# Nanobody design against a gammaproteobacterial lysozyme

A tryptophan, with its broad aromatic ring, stands out among the helical residues of this site on a lysozyme from Gammaproteobacteria. The binder was a nanobody (VHH). All structures and outcomes here were predicted by computation, and none was measured.

Target sequence: IERKKYSDEEIAQRWVNDIKVAEKCVNDWANGKNLPQGAFEAAVSITFNVGCSKLKYSTLFKHAKNGDIQAMCDQFPRWKYANGKVLRGLEIRRQKERELCLADLHKS

Starting nanobody: QVQLVESGGGSVQAGGSLRLSCAASGKFYGLFRLGWFRQAPGKEREGVAALKVIGSTTYYADSVKGRFTVSLDNAKNTVYLQMNSLKPEDTALYYCAAGDIYSYTKNPFEGFDYWGQGTQVTVSA

Here is the predicted structure of the unmutated complex.
């Protein structure tokens, strides 16, 4: 598989811009400023990975808007597909994002 | 792969300041944490300062709180460590490190998979 070459400057620009776009998306569509820190970070992480358009009407964002953080975090494993197939890398990433999402919710 | 290159190390008298830089290059997909570690001769490597790329939350070892500041220049994908009020005990080899979400743990000084070669900081009395 051929890869498109990007300069280090181009790669840095894409990452920075994508993260800011994802943060705005979560704030605008998932009530991001009112989420616990871990939930906010996880929401931004998944939004950066899959895109705002796919997530802004998702059940994940609906739970976030309603303040149901446990239900929000439990949605992450559902987002494991690329090109119609489950990808192992996405499964692992979603597990870690769910752990992050719950980090400020579970106090023992 | 992510490559990390530190610069800005050197020698300074106690009470002085140094600013370390770490340029991150390569594929950045999924980077979650950036941080600074140090290792003095005969001691274990220890975490100094870390930040999350998302949300810019920062963490510091108690020994450097109020003296060191970690920051990220998103446009340059460069993490900095501003070290003020340096003490002889700050003498060490300083490493830049990065981790992605796949290695996430609650401990802010764990989950770092990519490491620089280090830059020496020497603080004389």
């Amino acid at each position: 598989i051929e890869r498109k070459k990007y300069s280090d400057e181009e790669i840095a620009q894409r990452w920075v811009n994508d993260i800011k776009v994802a943060e705005k998306c979560v704030n605008d569509w998932a009530n991001g400023k009112n989420l616990p820190q871990g939930a906010f970070e996880a929401a931004v992480s998944i939004t950066f990975n899959v895109g705002c358009s796919k997530l802004k009407y998702s059940t994940l964002f609906k739970h976030a808007k309603n303040g149901d953080i446990q239900a929000m975090c439990d949605q992450f494993p559902r987002w494991k597909y690329a090109n119609g197939k489950v990808l192992r890398g996405l499964e692992i990433r979603r597990q870690k994002e769910r752990e992050l999402c719950l980090a400020d919710l579970h106090k023992s | 792969q992510v490559q990390l290159v530190e610069s800005g190390g050197g020698s300074v008298q106690a009470g002085g300041s140094l600013r370390l830089s770490c340029a991150a290059s390569g594929k950045f997909y999924g980077l979650f944490r950036l941080g600074w570690f140090r290792q003095a001769p005969g001691k274990e490597r220890e975490g100094v300062a870390a930040l999350k790329v998302i949300g810019s939350t920062t963490y510091y070892a108690d020994s450097v709180k109020g003296r060191f500041t970690v920051s990220l220049d998103n446009a340059k994908n460069t993490v900095y460590l501003q070290m003020n009020s340096l003490k002889p005990e700050d003498t060490a080899l300083y490493y830049c490190a990065a981790g992605d979400i796949y290695s996430y743990t609650k401990n802010p000084f764990e989950g770092f998979d990519y490491w620089g070669q280090g830059t020496q900081v020497t603080v004389s009395a």

Numbering runs sequentially along each chain, without an antibody scheme. Initially, the nanobody's CDR1 lay against target Trp15, CDR2 around target Glu41, and CDR3 along the target helix bearing Arg93 and Leu100. Each round altered the incumbent, the best design so far, and was compared with it. Changed residues are always the nanobody's, and their partners are the target's.

## Round 1

Phe28→Ile + Phe112→Tyr was predicted to strengthen binding, and both changes were carried forward. In CDR1, Phe28 had leaned on Trp15, whereas the smaller isoleucine settled against Ile11 and Ala12. Nanobody Leu31 now reached Trp15, and nanobody Thr57 hydrogen-bonded to Glu41. Position 112 in CDR3 had no lasting contact either way, making Ile28 the likelier, though unproven, contributor.

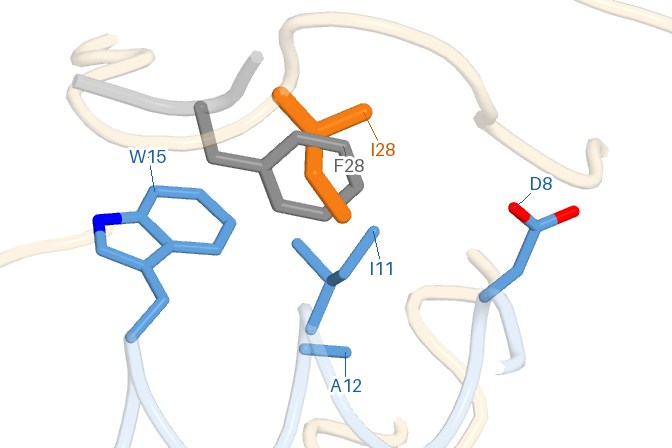
Phe28→Ile near target Ile11, Ala12 and Trp15, with the old side chain gray, the new one orange and target residues blue. Each close-up shows one of several predicted models, with close polar atoms joined by dashes; the discussion ignores those that don't recur across predictions.

## Round 2

With Ile28→Met + Ile101→Val, the modelled interaction got weaker. Methionine traded Ile11 and Ala12 for Trp15. In CDR3, Ile101 had rested against Arg93 and Glu97, but valine only grazed Ser45 and Arg93, perhaps being too short to fill the space.

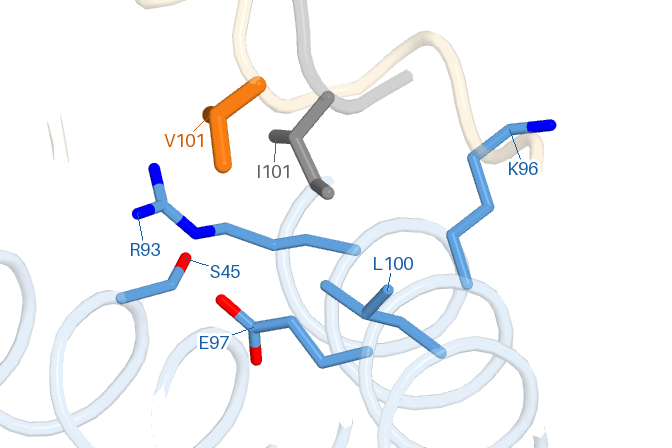
Ile101→Val near target Ser45, Arg93 and Glu97.

## Round 3

Phe32→Val + Val53→Ile was predicted to be severely damaging. Phe32 in CDR1 had reached Leu100, while valine merely brushed Trp15. In CDR2, Ile53 kept Trp15 and added Ile19, which apparently could not offset the missing ring and a lost bond between nanobody Thr57 and Glu41.

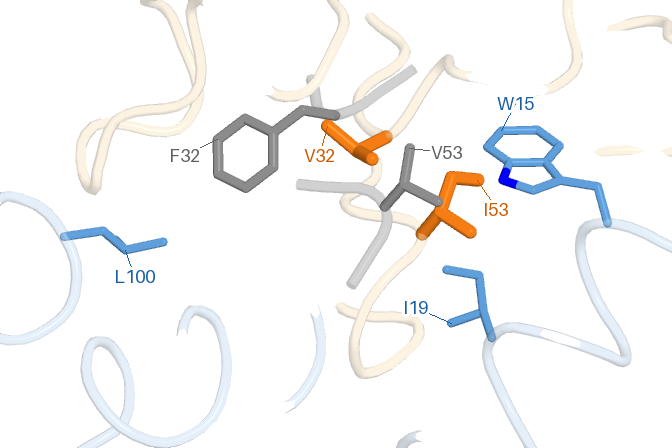
Val53→Ile and Phe32→Val with target Trp15, Ile19 and Leu100.

## Round 4

The modelled interface deteriorated sharply with Tyr29→Phe + Ile54→Leu. Tyr29 in CDR1 had touched Trp15, Asp18 and Phe48 and hydrogen-bonded to Asp18. Phenylalanine, lacking the hydroxyl, met only Ile11 and Trp15. In CDR2, Leu54 kept Glu41 and Val44 but lost Ser45. The pose shifted, so even conservative substitutions seemed to disturb the fit.

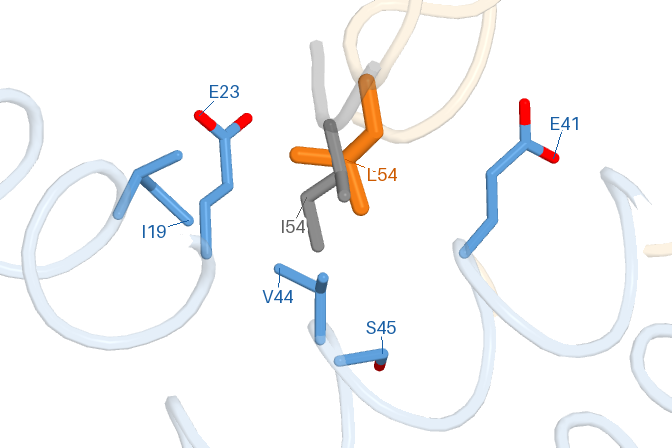
Ile54→Leu beside target Glu41, Val44 and Ser45.

## Round 5

Tyr29→Ser + Leu31→Asn was predicted to diminish binding greatly. Serine lost the Asp18 bond and only skimmed Phe48 and Arg93, while asparagine gave up leucine's contact with Trp15. Two small polar residues in CDR1 were probably poor partners for that large ring.

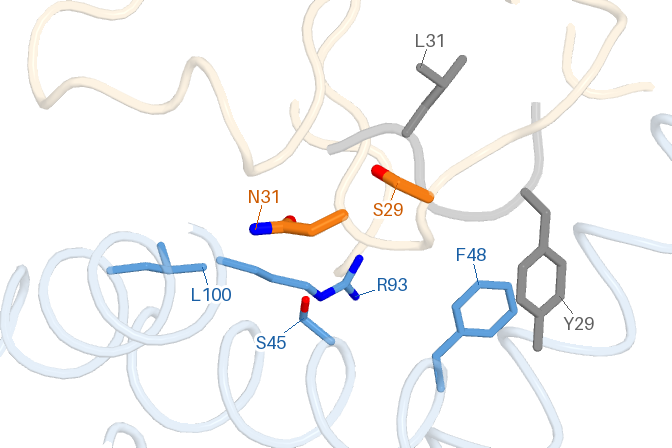
Tyr29→Ser and Leu31→Asn near target Phe48 and Arg93, with the old binder laid onto the new pose.

## Round 6

Gly30→Trp + Thr57→Ser weakened predicted binding. In CDR2, serine preserved threonine's hydrogen bonds to Gln37 and Glu41. Gly30 had hardly met Trp15, and tryptophan reached Arg93, but its bulk may have displaced CDR1: nanobody Ile28, Tyr29 and Leu31 each lost an interaction.

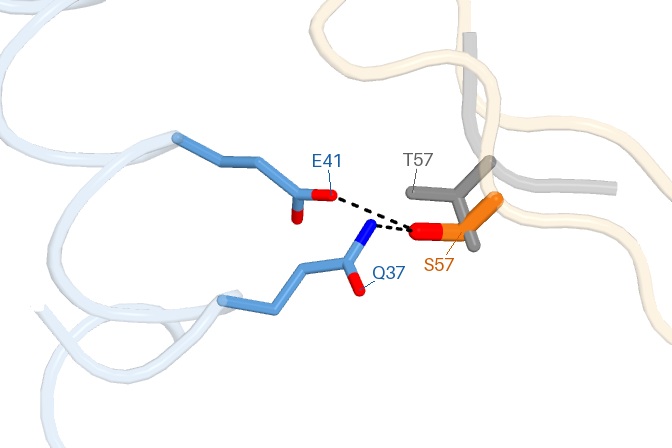
Thr57→Ser facing target Gln37 and Glu41.

## Round 7

The modelled interaction also weakened under Ile28→Val + Leu31→Tyr. Valine no longer held Ile11 or Ala12, and tyrosine made only glancing contact with Trp15, where leucine had fitted closely. Nanobody Tyr29 lost its Asp18 bond too, suggesting a looser CDR1.

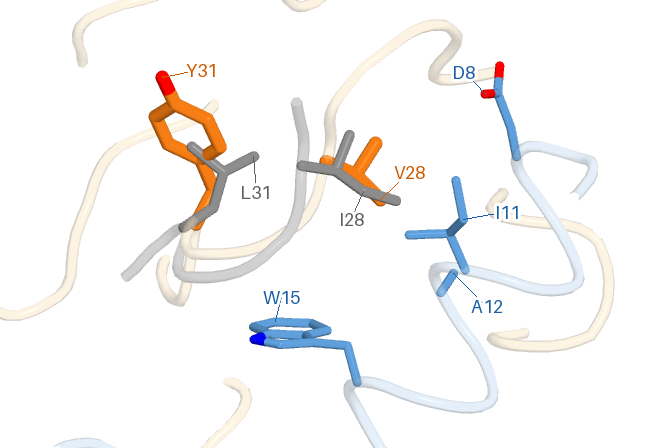
Ile28→Val and Leu31→Tyr near target Ile11, Ala12 and Trp15.

## Round 8

Tyr29→Ser + Lys52→Glu was predicted to be highly damaging. Ser29 offered only a backbone hydrogen bond to Trp15 in place of tyrosine's broad contacts. In CDR2, Lys52 had formed a salt bridge with Glu41, so glutamate put two negative charges together. Either change could explain the drop.

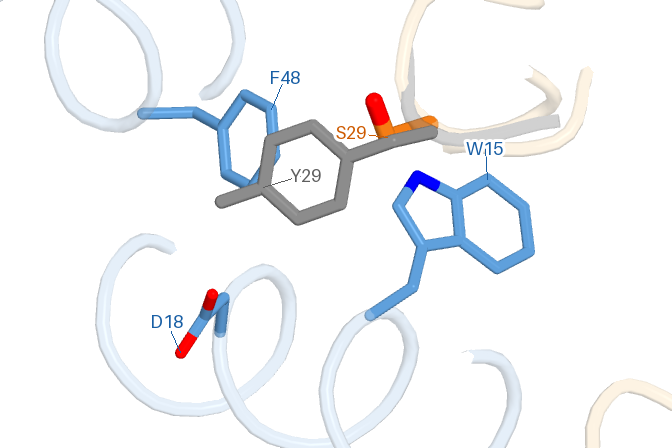
Tyr29→Ser with target Trp15, Asp18 and Phe48.

## Round 9

Predicted binding fell steeply with Gly55→Asp + Tyr104→Leu. No reliable pose emerged, leaving the new contacts unknown. Gly55 in CDR2 had sat near Glu23, Gln37 and Glu41, where another acid would plausibly be repelled. Tyr104 in CDR3 had covered Glu99 and Leu100 and made a backbone hydrogen bond to Lys96.

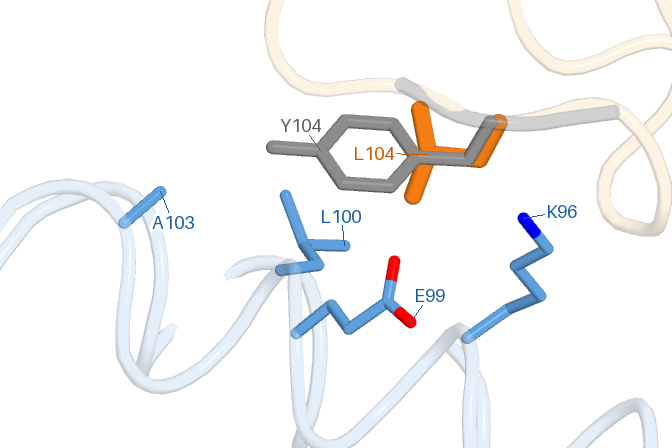
Tyr104→Leu near target Lys96, Glu99 and Leu100, with the variant laid onto the earlier pose.

## Round 10

Ile54→Leu + Gly55→Ala made the modelled interface much worse. Leucine exchanged Glu41 for Ile19, while alanine gained Phe40 and a backbone hydrogen bond to Glu23. Nanobody Ile28 lost Ile11, and nanobody Lys106 lost its bond to Ala103. This mix of gains and losses did not explain so large a decline.

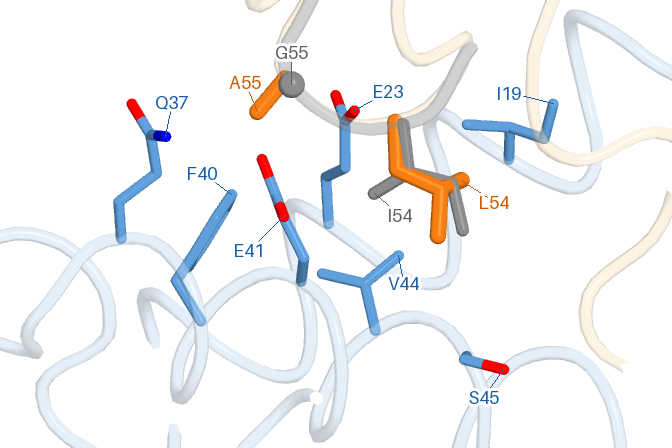
Ile54→Leu and Gly55→Ala among target Ile19, Glu23, Phe40 and Glu41.

## Round 11

Lys52→His + Lys106→Arg was predicted to boost binding, and this design became the incumbent. Histidine stayed against Glu41, replacing the salt bridge with a hydrogen bond, so a full positive charge seemed unnecessary. In CDR3, arginine gave up lysine's bond to the Ala103 backbone and only brushed the target. Framework Ser25 of the nanobody gained contact with Asp8. Neither change could be credited separately.

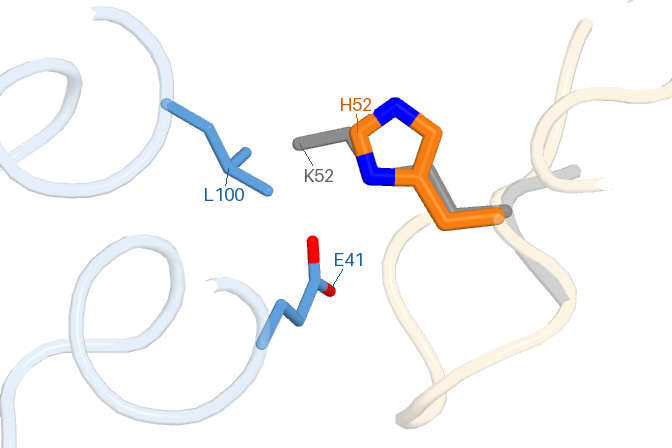
Lys52→His with target Glu41 and Leu100.

## Round 12

Gly30→Ile + Gly55→Ala was predicted to weaken binding drastically, and the complex could not be modelled with confidence. The glycines had only lightly touched the target, Gly30 at Trp15 and Gly55 at Glu23 and Glu41. Their small size or backbone freedom may have mattered to the loops.

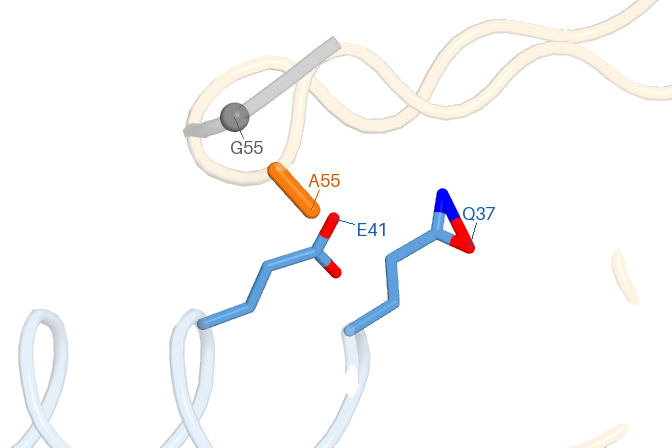
Gly55→Ala near target Gln37 and Glu41, with the variant laid onto the earlier pose.

## Round 13

For Val53→Ile + Tyr104→Leu, the modelled interaction was far weaker. Ile53 added Ile19 and a backbone hydrogen bond to Lys20, but Leu104 retained only Leu100, losing Lys96 and Glu99. The pose shifted, with nanobody Phe32 leaving Leu100 for Ile19, Ser45 and Phe48.

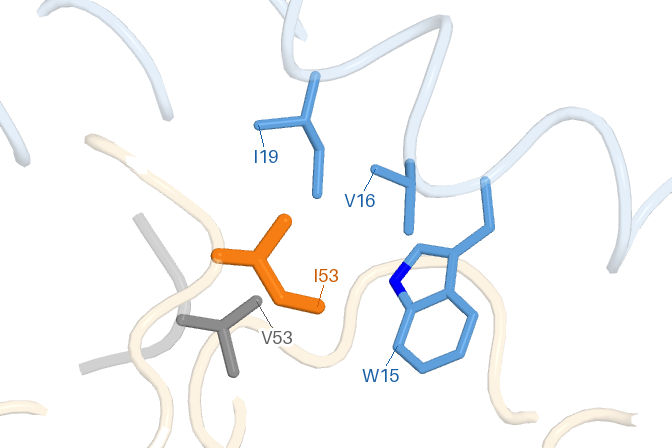
Val53→Ile beside target Trp15, Val16 and Ile19.

## Round 14

Leu31→Ile + Phe32→Thr greatly diminished predicted binding. Position 31 kept its backbone hydrogen bond to Trp15, but Thr32 lay against Trp15 instead of Leu100. As in round 3, a short side chain at 32 seemed unable to span the distance, and nanobody Thr57 lost its Glu41 bond.

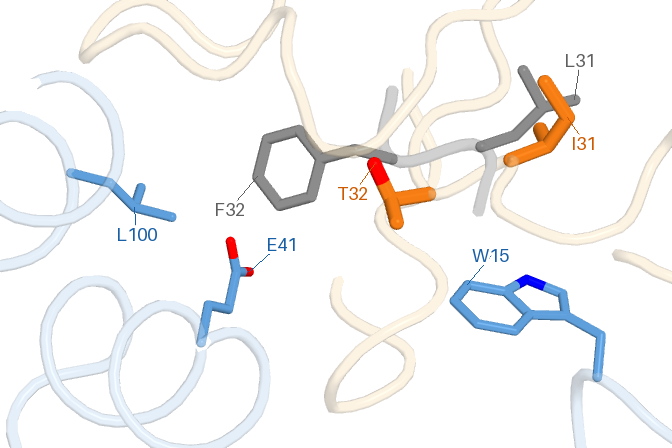
Phe32→Thr and Leu31→Ile with target Trp15, Glu41 and Leu100.

## Round 15

The modelled interface deteriorated badly with Thr57→Arg + Tyr102→Phe. Arginine kept the Gln37 bond but, despite its charge, lost the one to Glu41, perhaps because it was too long. In CDR3, Phe102 added Ile92 and Lys96 to tyrosine's Arg93 contact, yet neighboring Tyr104 lost its bond to Lys96.

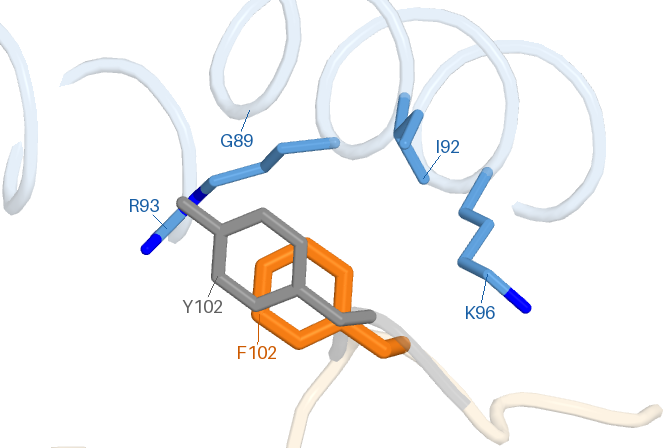
Tyr102→Phe among target Ile92, Arg93 and Lys96.

## Round 16

Val53→Leu + Tyr104→Ser was predicted to be very damaging. Leucine added Ile19 to valine's Trp15 contact, while serine scarcely reached Glu99 and Ala103. Nanobody Phe32 moved as in round 13, and His52 lost its Glu41 bond. Both rounds enlarged residue 53 and removed the ring at 104, so either could have driven the shift in pose.

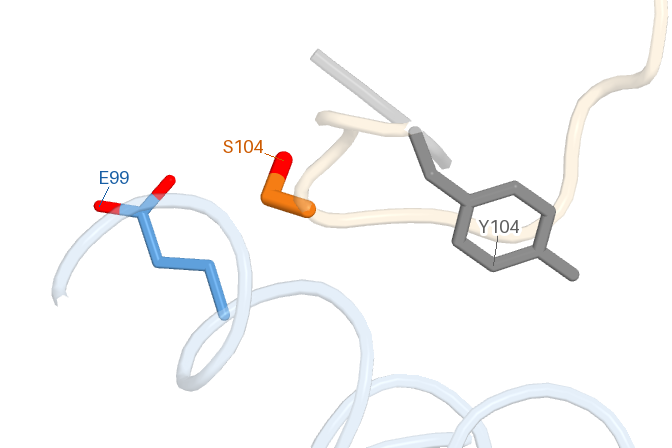
Tyr104→Ser near target Glu99, with the old binder laid onto the new pose.

## Round 17

Gly26→Lys + Tyr29→His was predicted to weaken binding. Gly26 in CDR1 had grazed Asp8 and Ile11, and lysine found no stable partner. Neither did histidine, whose smaller ring apparently could not reproduce tyrosine's hold on Arg14, Trp15, Asp18 and Phe48.

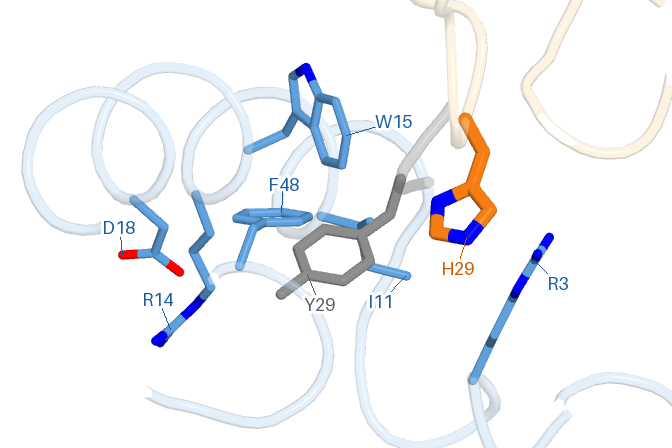
Tyr29→His near target Arg14, Trp15, Asp18 and Phe48.

## The best design

The round 11 design was best overall, carrying Phe28→Ile + Lys52→His + Lys106→Arg + Phe112→Tyr. Its interface was modelled confidently, and it was predicted to bind far better than the starting nanobody.

Final nanobody: QVQLVESGGGSVQAGGSLRLSCAASGKIYGLFRLGWFRQAPGKEREGVAALHVIGSTTYYADSVKGRFTVSLDNAKNTVYLQMNSLKPEDTALYYCAAGDIYSYTRNPFEGYDYWGQGTQVTVSA

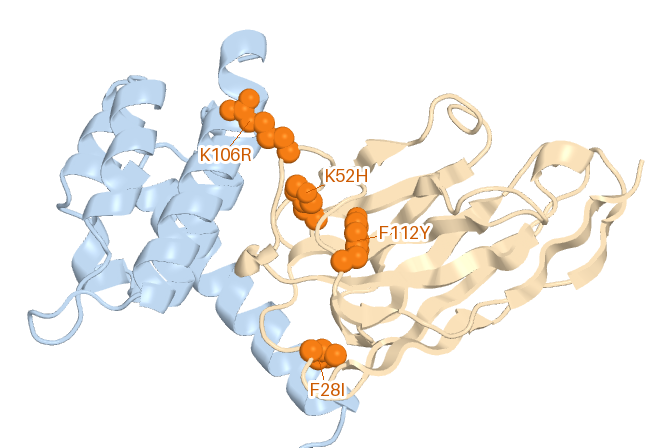
The final complex, with the target pale blue, the nanobody pale orange and side chains that differ from the start as orange spheres.

## What this target wants

Because changes came in pairs, these preferences are inferences. Around target Trp15, the predictions favored nanobody Tyr29, with a ring for packing and a hydroxyl for target Asp18, supported by Leu31 and Val53. Nanobody Ile28 suited the nonpolar patch at target Ile11 and Ala12.

Around target Glu41, they favored compact hydrogen-bonding side chains, nanobody His52 and Thr57, beside hydrophobic Ile54. On the helix bearing target Arg93 and Leu100, they favored large aromatics at nanobody positions 32, 102 and 104, with isoleucine at 101.

The predictions disfavored designs that put acids near target Glu41, replaced nanobody Gly30 or Gly55, enlarged Val53, or shrank the aromatics at 29, 32 or 104. New contacts often accompanied weaker predicted binding when established ones were lost.